Designing an antibody against the flagellar protein FlbD

The target is FlbD, a small flagellar protein from Clostridiaceae. The sequence used here may be one domain of it: MIKLTGLNNREFYLNCELIEKIEVTPDTIISTTSDKKYVVKESPEVIIKSIIDFKRKYMMSIPEVIK

The starting binder is an antibody Fv, a pair of heavy and light variable domains: VH: QVQLKQSGPGLVQPGGSLSITCTVSGFSLTSYNIHWVRQSPGKGLEWLGVILNTGSTYYNTPFTSRLSINKDNSKSQVFFKMNSLQSNDTAIYYCARVGHKLSRALHYWGQGTLVTVSA VL: DIQMTQSPVILSVSPGERVSFSCRASQSISLALHWYQQRTNGSPRLLIKYVDMLLSGIPSRFSGSGSGTDFTLSINSVESEDIADYYCQQDLDLPWTFGAGTKLELK

In silico complex, binder last:
């Protein structure tokens, strides 16, 4: 889950695995695999940074026992 | 290499107008927006507005009535004009650009143009 | 508008000391926080974007941290070339806004 900010300043969490596309028009628009669209205040760069930071934490949490 | 070069300093009478040309090189004005920021003793660093790659503009609210930003893509020039200057408009004026298209961090800055409004 | 508050106004330190610069936003700005250095007679220089991403050519003694409303710039061992003013800036909401700056001086 990554935290995002809507145009009304309300924060919400999005499952980043559902993100299909991020575009700027000039607002930042996230399109999900289910055709939902979210307009967010964050730049694409900070969204990508948030996804990378989340995935690093997730990878560090994988139990070694699976090997 | 990305460069932003600004026209030189100005002395303006109260009520007068300010014009600054920002000449860019190393990129196209059809690909990047140009932001304007000033730095004054009273208010510090202040974002004034932006001209988009498309030519659309957004201005900070206090300046909407007296600020005009235009550009000529073929000449790689952005034109900043502000009217009705008063003493508190004395500042260094900068043009600036983001580092890359996904970013909003202002990586490239002009050298600044000192504008003095005499009493 | 989102207000950016920097403290202290002036930091006076000896070379080699660790220093920290504080920046607080009047509302959450997520990770949309940048740090600029400005030397006397110079233009602002982007040091760190999005809290902790150092720009190319910026020494590793600079670092950033924070999220939401509270952000910190740190220099782990101050050098004489670090004498400058330091500004934070948010890019989440227009108008983009800057802190009033913190001046770094050597004793």
């Amino acid at each position: 889950m990554i935290k995002l900010t809507g145009l009304n300043n309300r924060e919400f969490y999005l499952n980043c695995e559902l993100i299909e596309k991020i575009e700027v028009t000039p607002d930042t628009i996230i399109s999900t695999t289910s055709d939902k669209k979210y307009v967010v205040k964050e730049s694409p760069e900070v969204i990508i940074k948030s996804i990378i930071d989340f995935k690093r934490k997730y990878m560090m949490s994988i139990p070694e026992v699976i090997k | 290499q990305v460069q932003l070069k600004q026209s030189g300093p100005g002395l303006v009478q109260p009520g007068g107008s300010l014009s600054i040309t920002c000449t860019v090189s190393g990129f196209s004005l059809t690909s990047y927006n140009i932001h304007w920021v000033r730095q004054s003793p009273g208010k510090g660093l202040e974002w004034l507005g932006v001209i988009l790659n498309t030519g659309s503009t957004y201005y900070n609210t206090p300046f909407t009535s007296r600020l005009s930003i235009n550009k000529d893509n073929s000449k790689s020039q952005v034109f900043f004009k502000m009217n009705s200057l008063q003493s508190n408009d004395t500042a260094i004026y900068y043009c600036a650009r983001v580092g890359h298209k996904l970013s909003r961090a202002l990586h490239y800055w002009g050298q600044g143009t000192l504008v003095t409004v005499s009493a | 508008d989102i207000q950016m508050t920097q403290s202290p106004v002036i930091l006076s330190v000896s070379p080699g000391e660790r220093v920290s610069f504080s920046c607080r936003a009047s509302q959450s700005i997520s990770l949309a926080l940048h740090w600029y250095q400005q030397r006397t007679n110079g233009s602002p220089r982007l040091l760190i974007k999005y809290v902790d991403m150092l720009l190319s050519g910026i020494p590793s003694r600079f670092s950033g941290s924070g999220s939401g409303t509270d952000f910190t710039l740190s220099i782990n061992s101050v050098e004489s070339e670090d004498i400058a003013d330091y500004y934070c800036q948010q890019d989440l909401d227009l108008p983009w806004t800057f802190g009033a700056g913190t001046k770094l001086e050597l004793k």

The site centres on target residues Lys41 to Lys49, where a loop runs into a helix. This stretch mixes charged side chains with polar Ser43 and nonpolar Pro44 and Val46, and nearby strands contribute Glu11 and Thr28.

Every structure and binding change described here is a computational prediction, not an experimental observation. Each design is made from the best one so far, called the parent sequence, and compared with it. Numbering runs sequentially along each chain rather than following an antibody scheme.

1. The first design combines heavy L102R with light S28N/D93K. Heavy Leu102 rests against target Pro44 and makes a backbone hydrogen bond with Glu45, light Ser28 hydrogen-bonds to target Glu11, and light Asp93 forms a salt bridge with target Lys41. This variant is predicted to bind far worse. It has no reliable pose, and the changes cannot be separated, though putting a lysine opposite Lys41 plausibly turns attraction into repulsion.

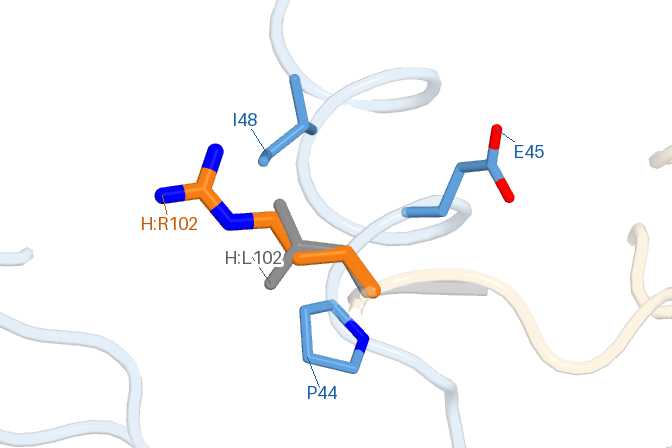
Heavy L102R laid onto the parent's pose, with the old side chain in gray, the new one in orange, and target Pro44, Glu45 and Ile48 in blue. Only one of the repeated predictions is pictured each time, with dashes for its possible hydrogen bonds; the text counts only contacts that most of the models share.

2. Light D91E lengthens an acidic side chain in CDR-L3, where Asp91 makes no consistent contact with the target. The prediction marks the change as affinity-reducing. The binding geometry becomes uncertain, and no lost contact explains the result.

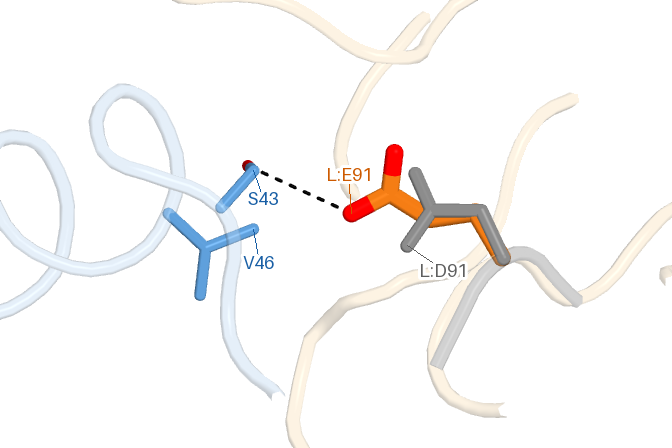
Light D91E, shown with target Ser43 and Val46.

3. Light A32S adds a hydroxyl to a CDR-L1 alanine that has no stable contact with FlbD. Judged against the parent sequence, the computed effect on binding is an improvement. Ser32 just grazes target Glu42 and Val46. A small polar group may suit the space beside the glutamate, though such faint contacts are thin evidence. The change is carried forward.

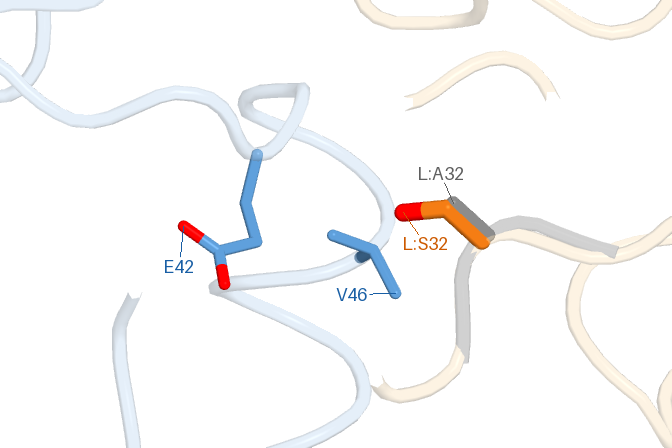
Light A32S beside target Glu42 and Val46.

4. Heavy N53T exchanges one small polar residue for another in CDR-H2, where Asn53 does not engage the target. In the modelled complex, the change is roughly affinity-neutral. Thr53 finds no partner either, which probably explains why, and the parent sequence stays as it is.

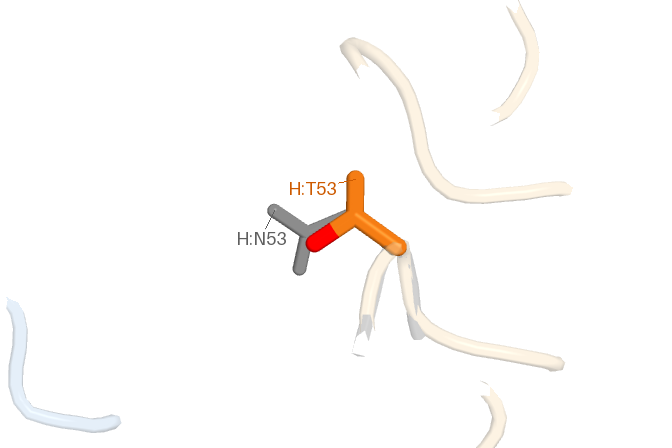
Heavy N53T, with no target residue near enough to draw.

5. Heavy S103Y puts an aromatic ring in place of a CDR-H3 serine that hydrogen-bonds to target Glu45. Binding drops sharply, according to the model. No dependable pose emerges, but tyrosine is probably too long to place its hydroxyl where serine does.

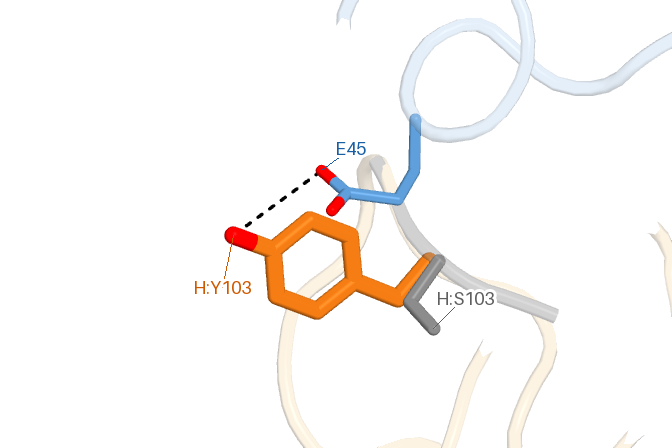
Heavy S103Y, shown with target Glu45.

6. Heavy H107K changes a CDR-H3 histidine that has no lasting contact with FlbD. With lysine there, the target is expected to be held about as tightly as before. Lys107 also stays out of contact, so its charge seems to add little, and the change is not kept.

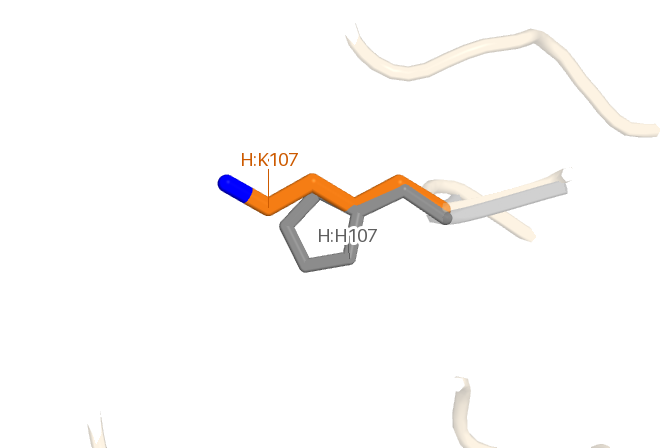
Heavy H107K, with no target residue in drawing range.

7. Heavy S103D returns to the serine that bonds to target Glu45, this time with a short acid. The design is predicted to bind far worse, and it cannot be placed on the target with confidence. Aspartate normally cannot donate a side-chain hydrogen bond and would repel the glutamate. Together with the tyrosine result, this suggests that the position needs a small, neutral donor.

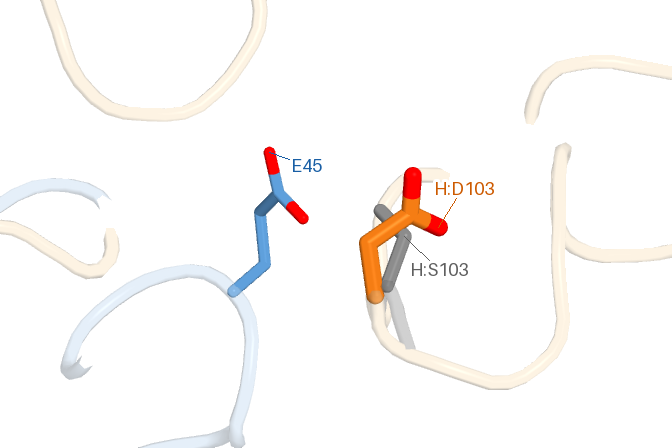
Heavy S103D next to target Glu45.

8. This design joins heavy R104Y with light Y50P/L92M. Heavy Arg104 hydrogen-bonds to target Thr28 and the Lys41 backbone while leaning on Ser43. Light Tyr50 hydrogen-bonds to target Ser43 and lies across Glu45, Val46 and Lys49, and light Leu92 touches target Lys41 and Glu42. The combination is computed to be strongly affinity-reducing. Tyr104 keeps Thr28 and Ser43 but misses the backbone bond, Pro50 retains only Glu45 and Val46, and Met92 only Lys41. Elsewhere, light Leu31 gains contact with target Lys49, but heavy His100 loses its packing against target Glu45 and light Ser28 its bond to target Glu11. The thinner hydrogen-bond network is a likely cause, though no single change can be blamed.

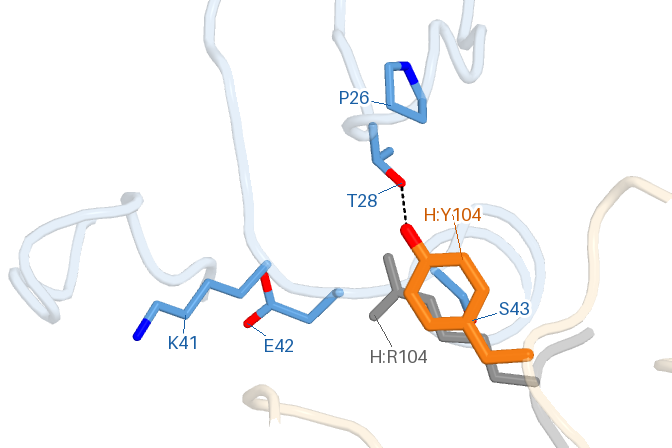
Heavy R104Y among target Pro26, Thr28, Lys41, Glu42 and Ser43.

9. Heavy R104T changes only the CDR-H3 arginine that reaches target Thr28, Lys41 and Ser43. Compared with the parent sequence, the predicted effect is a large reduction in binding. The new pose is unresolved, but threonine is presumably too short to span these partners. Arginine's long reach and hydrogen-bonding tip appear to matter here.

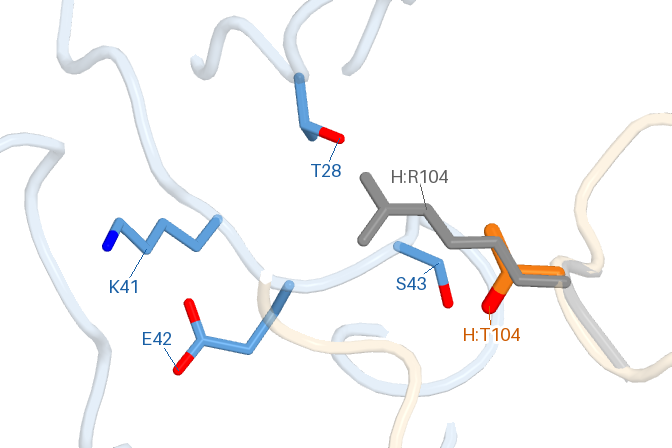
Heavy R104T with target Thr28, Lys41, Glu42 and Ser43.

10. Heavy L102E puts a charge on the CDR-H3 position that sits against target Pro44 and bonds to the Glu45 backbone. For the modelled complex, this is an affinity-reducing change. Glu102 keeps those contacts and even adds packing against Glu45. The likely cost is chemical: a carboxylate is a poorer neighbour than leucine for a proline ring, and it lies close to another negative charge.

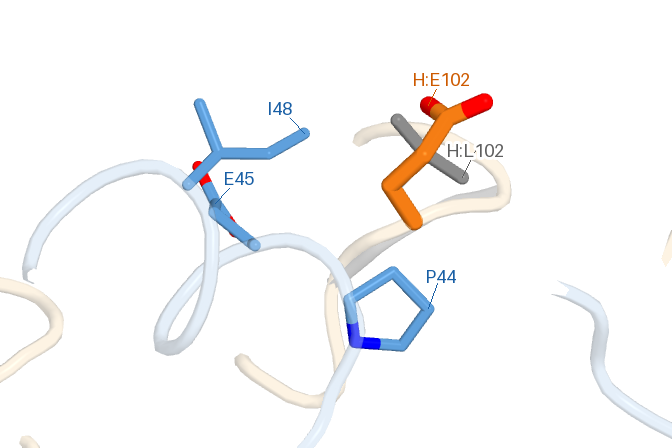
Heavy L102E beside target Pro44, Glu45 and Ile48.

11. Heavy H100S shrinks a CDR-H3 histidine that presses against target Glu45 and hydrogen-bonds to it. Binding falls in the prediction. Ser100 has no steady hold on the target, probably because its hydroxyl cannot reach as far as the histidine ring.

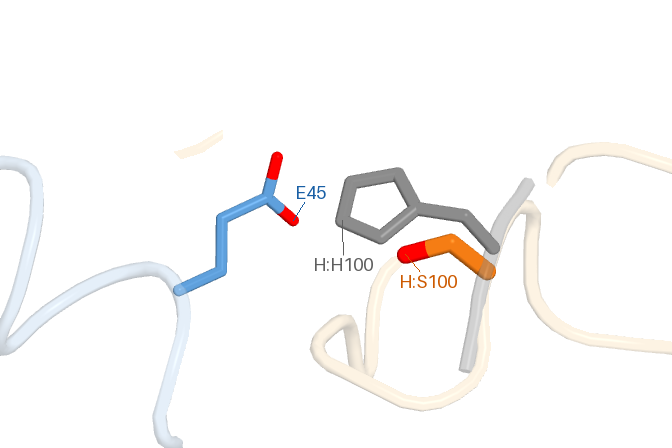
Heavy H100S, shown with target Glu45.

12. Light Y50F removes just the hydroxyl from the CDR-L2 tyrosine that bonds to target Ser43 and covers Glu45, Val46 and Lys49. Should this change be adopted, the target is expected to be held far more weakly. Phe50 keeps the ring's packing but loses the bond to Ser43, which points to that hydrogen bond as an important anchor.

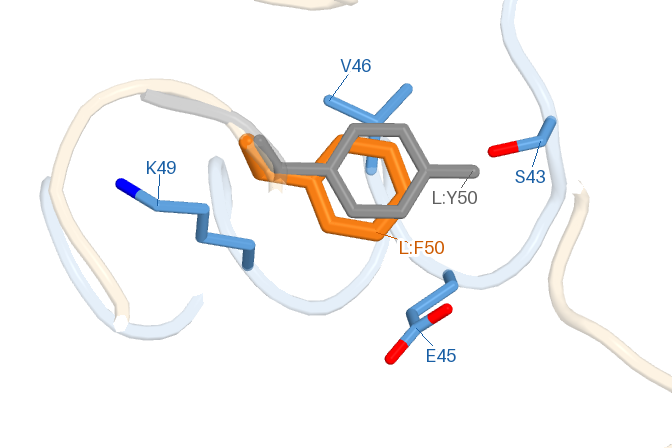
Light Y50F against target Ser43, Glu45, Val46 and Lys49.

13. Heavy V98A comes together with light S30N/D91E. Light Ser30, in CDR-L1, only brushes target Glu42, while heavy Val98 and light Asp91 have no regular target partners. This variant is predicted to bind better and becomes the parent sequence. Asn30 hydrogen-bonds to target Glu42 and the Lys3 backbone, Glu91 skims target Ser43, and Ala98 stays out of contact. Heavy Leu52 now meets target Pro26, and heavy Leu102 and Ser103 settle against target Glu45, while light Asp93 loses its packing on target Lys41. The asparagine's bridge between separate parts of FlbD is an appealing explanation, but its share is not isolated. D91E was unfavorable alone in an earlier parent, so it may either help here or simply be outweighed.

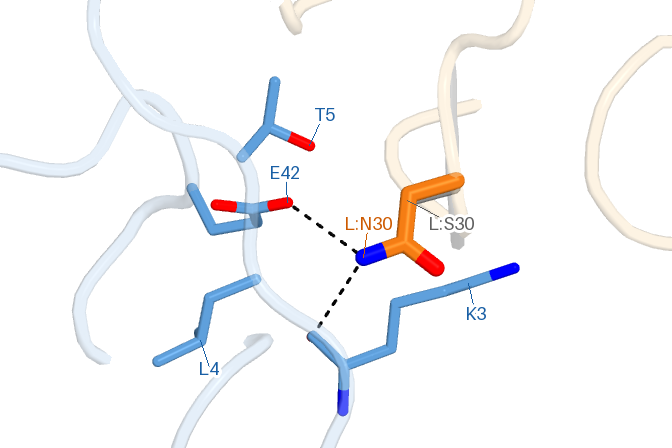
Light S30N with target Lys3, Leu4, Thr5 and Glu42.

14. Next is heavy K101V with light S32L/D52Y. Heavy Lys101 lightly touches target Val24, light Ser32 grazes target Glu42 and Val46, and light Asp52 forms a salt bridge with target Lys49. The prediction labels the set strongly affinity-reducing and gives no trustworthy pose. Losing the salt bridge or crowding the space at light position 32 could each contribute.

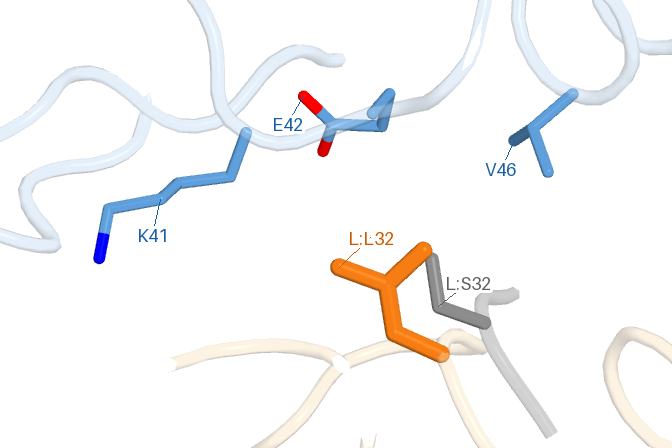
Light S32L near target Lys41, Glu42 and Val46.

15. Heavy L52Y replaces the CDR-H2 leucine that now lies against target Pro26. Relative to the parent sequence, the modelled effect is an improvement in binding. Tyr52 keeps the same partner, while heavy Leu102 gives up its packing against target Glu45. No new contact explains the gain, but aromatic rings often stack well on proline, and that may apply here. The change is carried forward.

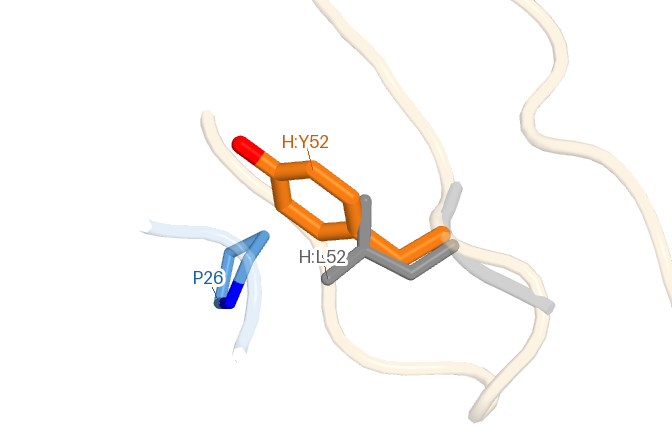
Heavy L52Y beside target Pro26.

16. Light L92I moves the branch point of a CDR-L3 side chain that currently touches target Thr5, Lys41 and Glu42. In the computed complex, the change is about affinity-neutral. Ile92 touches the same residues, suggesting that either hydrophobic shape fits. The parent sequence keeps leucine.

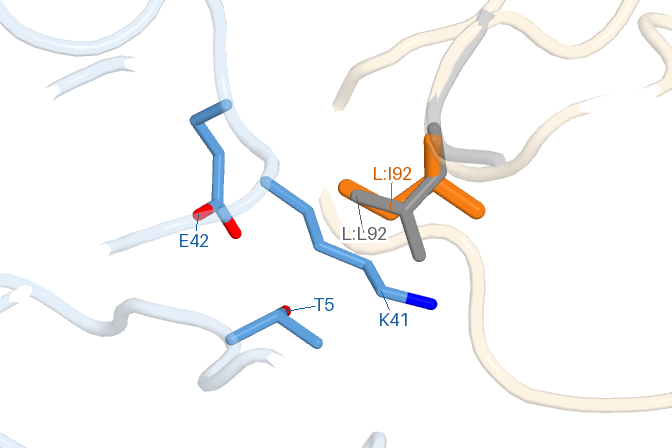
Light L92I with target Thr5, Lys41 and Glu42.

17. Light Y50F/L92Y/D93Y alters CDR-L2 and CDR-L3 together. Tyr50 bonds to target Ser43 and lies along the helix, Leu92 rests on target Thr5, Lys41 and Glu42, and Asp93 both packs against and pairs with target Lys41. Predicted binding drops steeply, with no well-defined pose. Y50F was already very costly alone, so this design says little about the new tyrosines, although removing the Asp93 salt bridge may add to the loss.

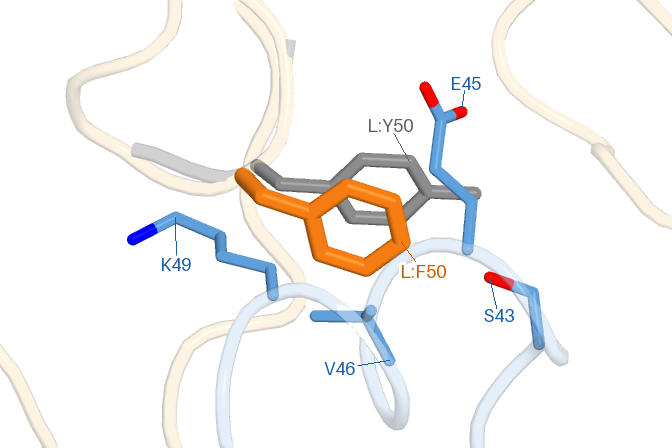
Light Y50F laid onto the parent's pose, with target Ser43, Glu45, Val46 and Lys49.

18. Light N30Y substitutes a ring for the amide that hydrogen-bonds to target Glu42 and the Lys3 backbone. With this change, the target is expected to be held more weakly. Tyr30 leans on Lys3 without making those bonds, and light Leu92 loses touch with target Thr5. Bulk seems to be a poor substitute for well-placed polar groups here.

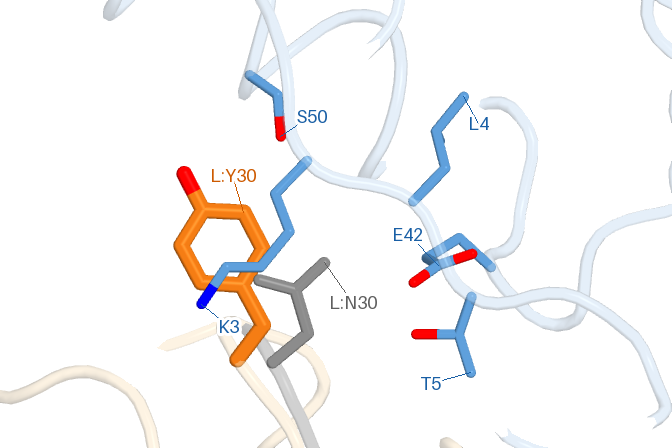
Light N30Y among target Lys3, Leu4, Thr5, Glu42 and Ser50.

The best design overall is design 15: VH: QVQLKQSGPGLVQPGGSLSITCTVSGFSLTSYNIHWVRQSPGKGLEWLGVIYNTGSTYYNTPFTSRLSINKDNSKSQVFFKMNSLQSNDTAIYYCARAGHKLSRALHYWGQGTLVTVSA VL: DIQMTQSPVILSVSPGERVSFSCRASQSINLSLHWYQQRTNGSPRLLIKYVDMLLSGIPSRFSGSGSGTDFTLSINSVESEDIADYYCQQELDLPWTFGAGTKLELK

It carries heavy L52Y/V98A and light S30N/A32S/D91E. Its interface is modelled with confidence, and it is predicted to bind far better than the starting antibody.

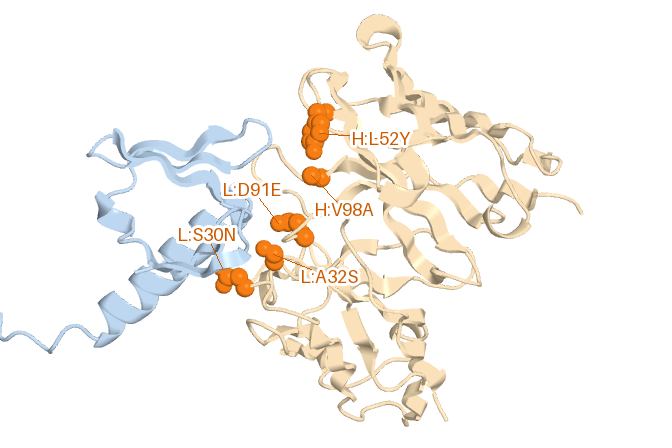
The whole final complex, with the target in pale blue, the binder in pale orange, and side chains that differ from the start as orange spheres.

The predictions favor a binder that meets FlbD's loop and the start of its helix with well-placed hydrogen bonds. Light Tyr50 needs its hydroxyl for target Ser43, and heavy Arg104 supplies a long donor for target Thr28 and the nearby backbone. Target Glu45 is best served by small, neutral heavy Ser103 and the longer reach of heavy His100, with hydrophobic heavy Leu102 alongside on target Pro44.

Around that core, the predictions favor tyrosine at heavy 52 against target Pro26, serine at light 32, and leucine or isoleucine at light 92. Asparagine at light 30 links target Lys3 and Glu42, though it arrived with other changes. Light Asp52 and Asp93 pair with target Lys49 and Lys41 and look worth keeping, but they were only replaced in combinations. The changes to avoid are acids at heavy 102 or 103, bulky rings at heavy 103 or light 30, and any trimming that leaves a core side chain unable to make its hydrogen bond.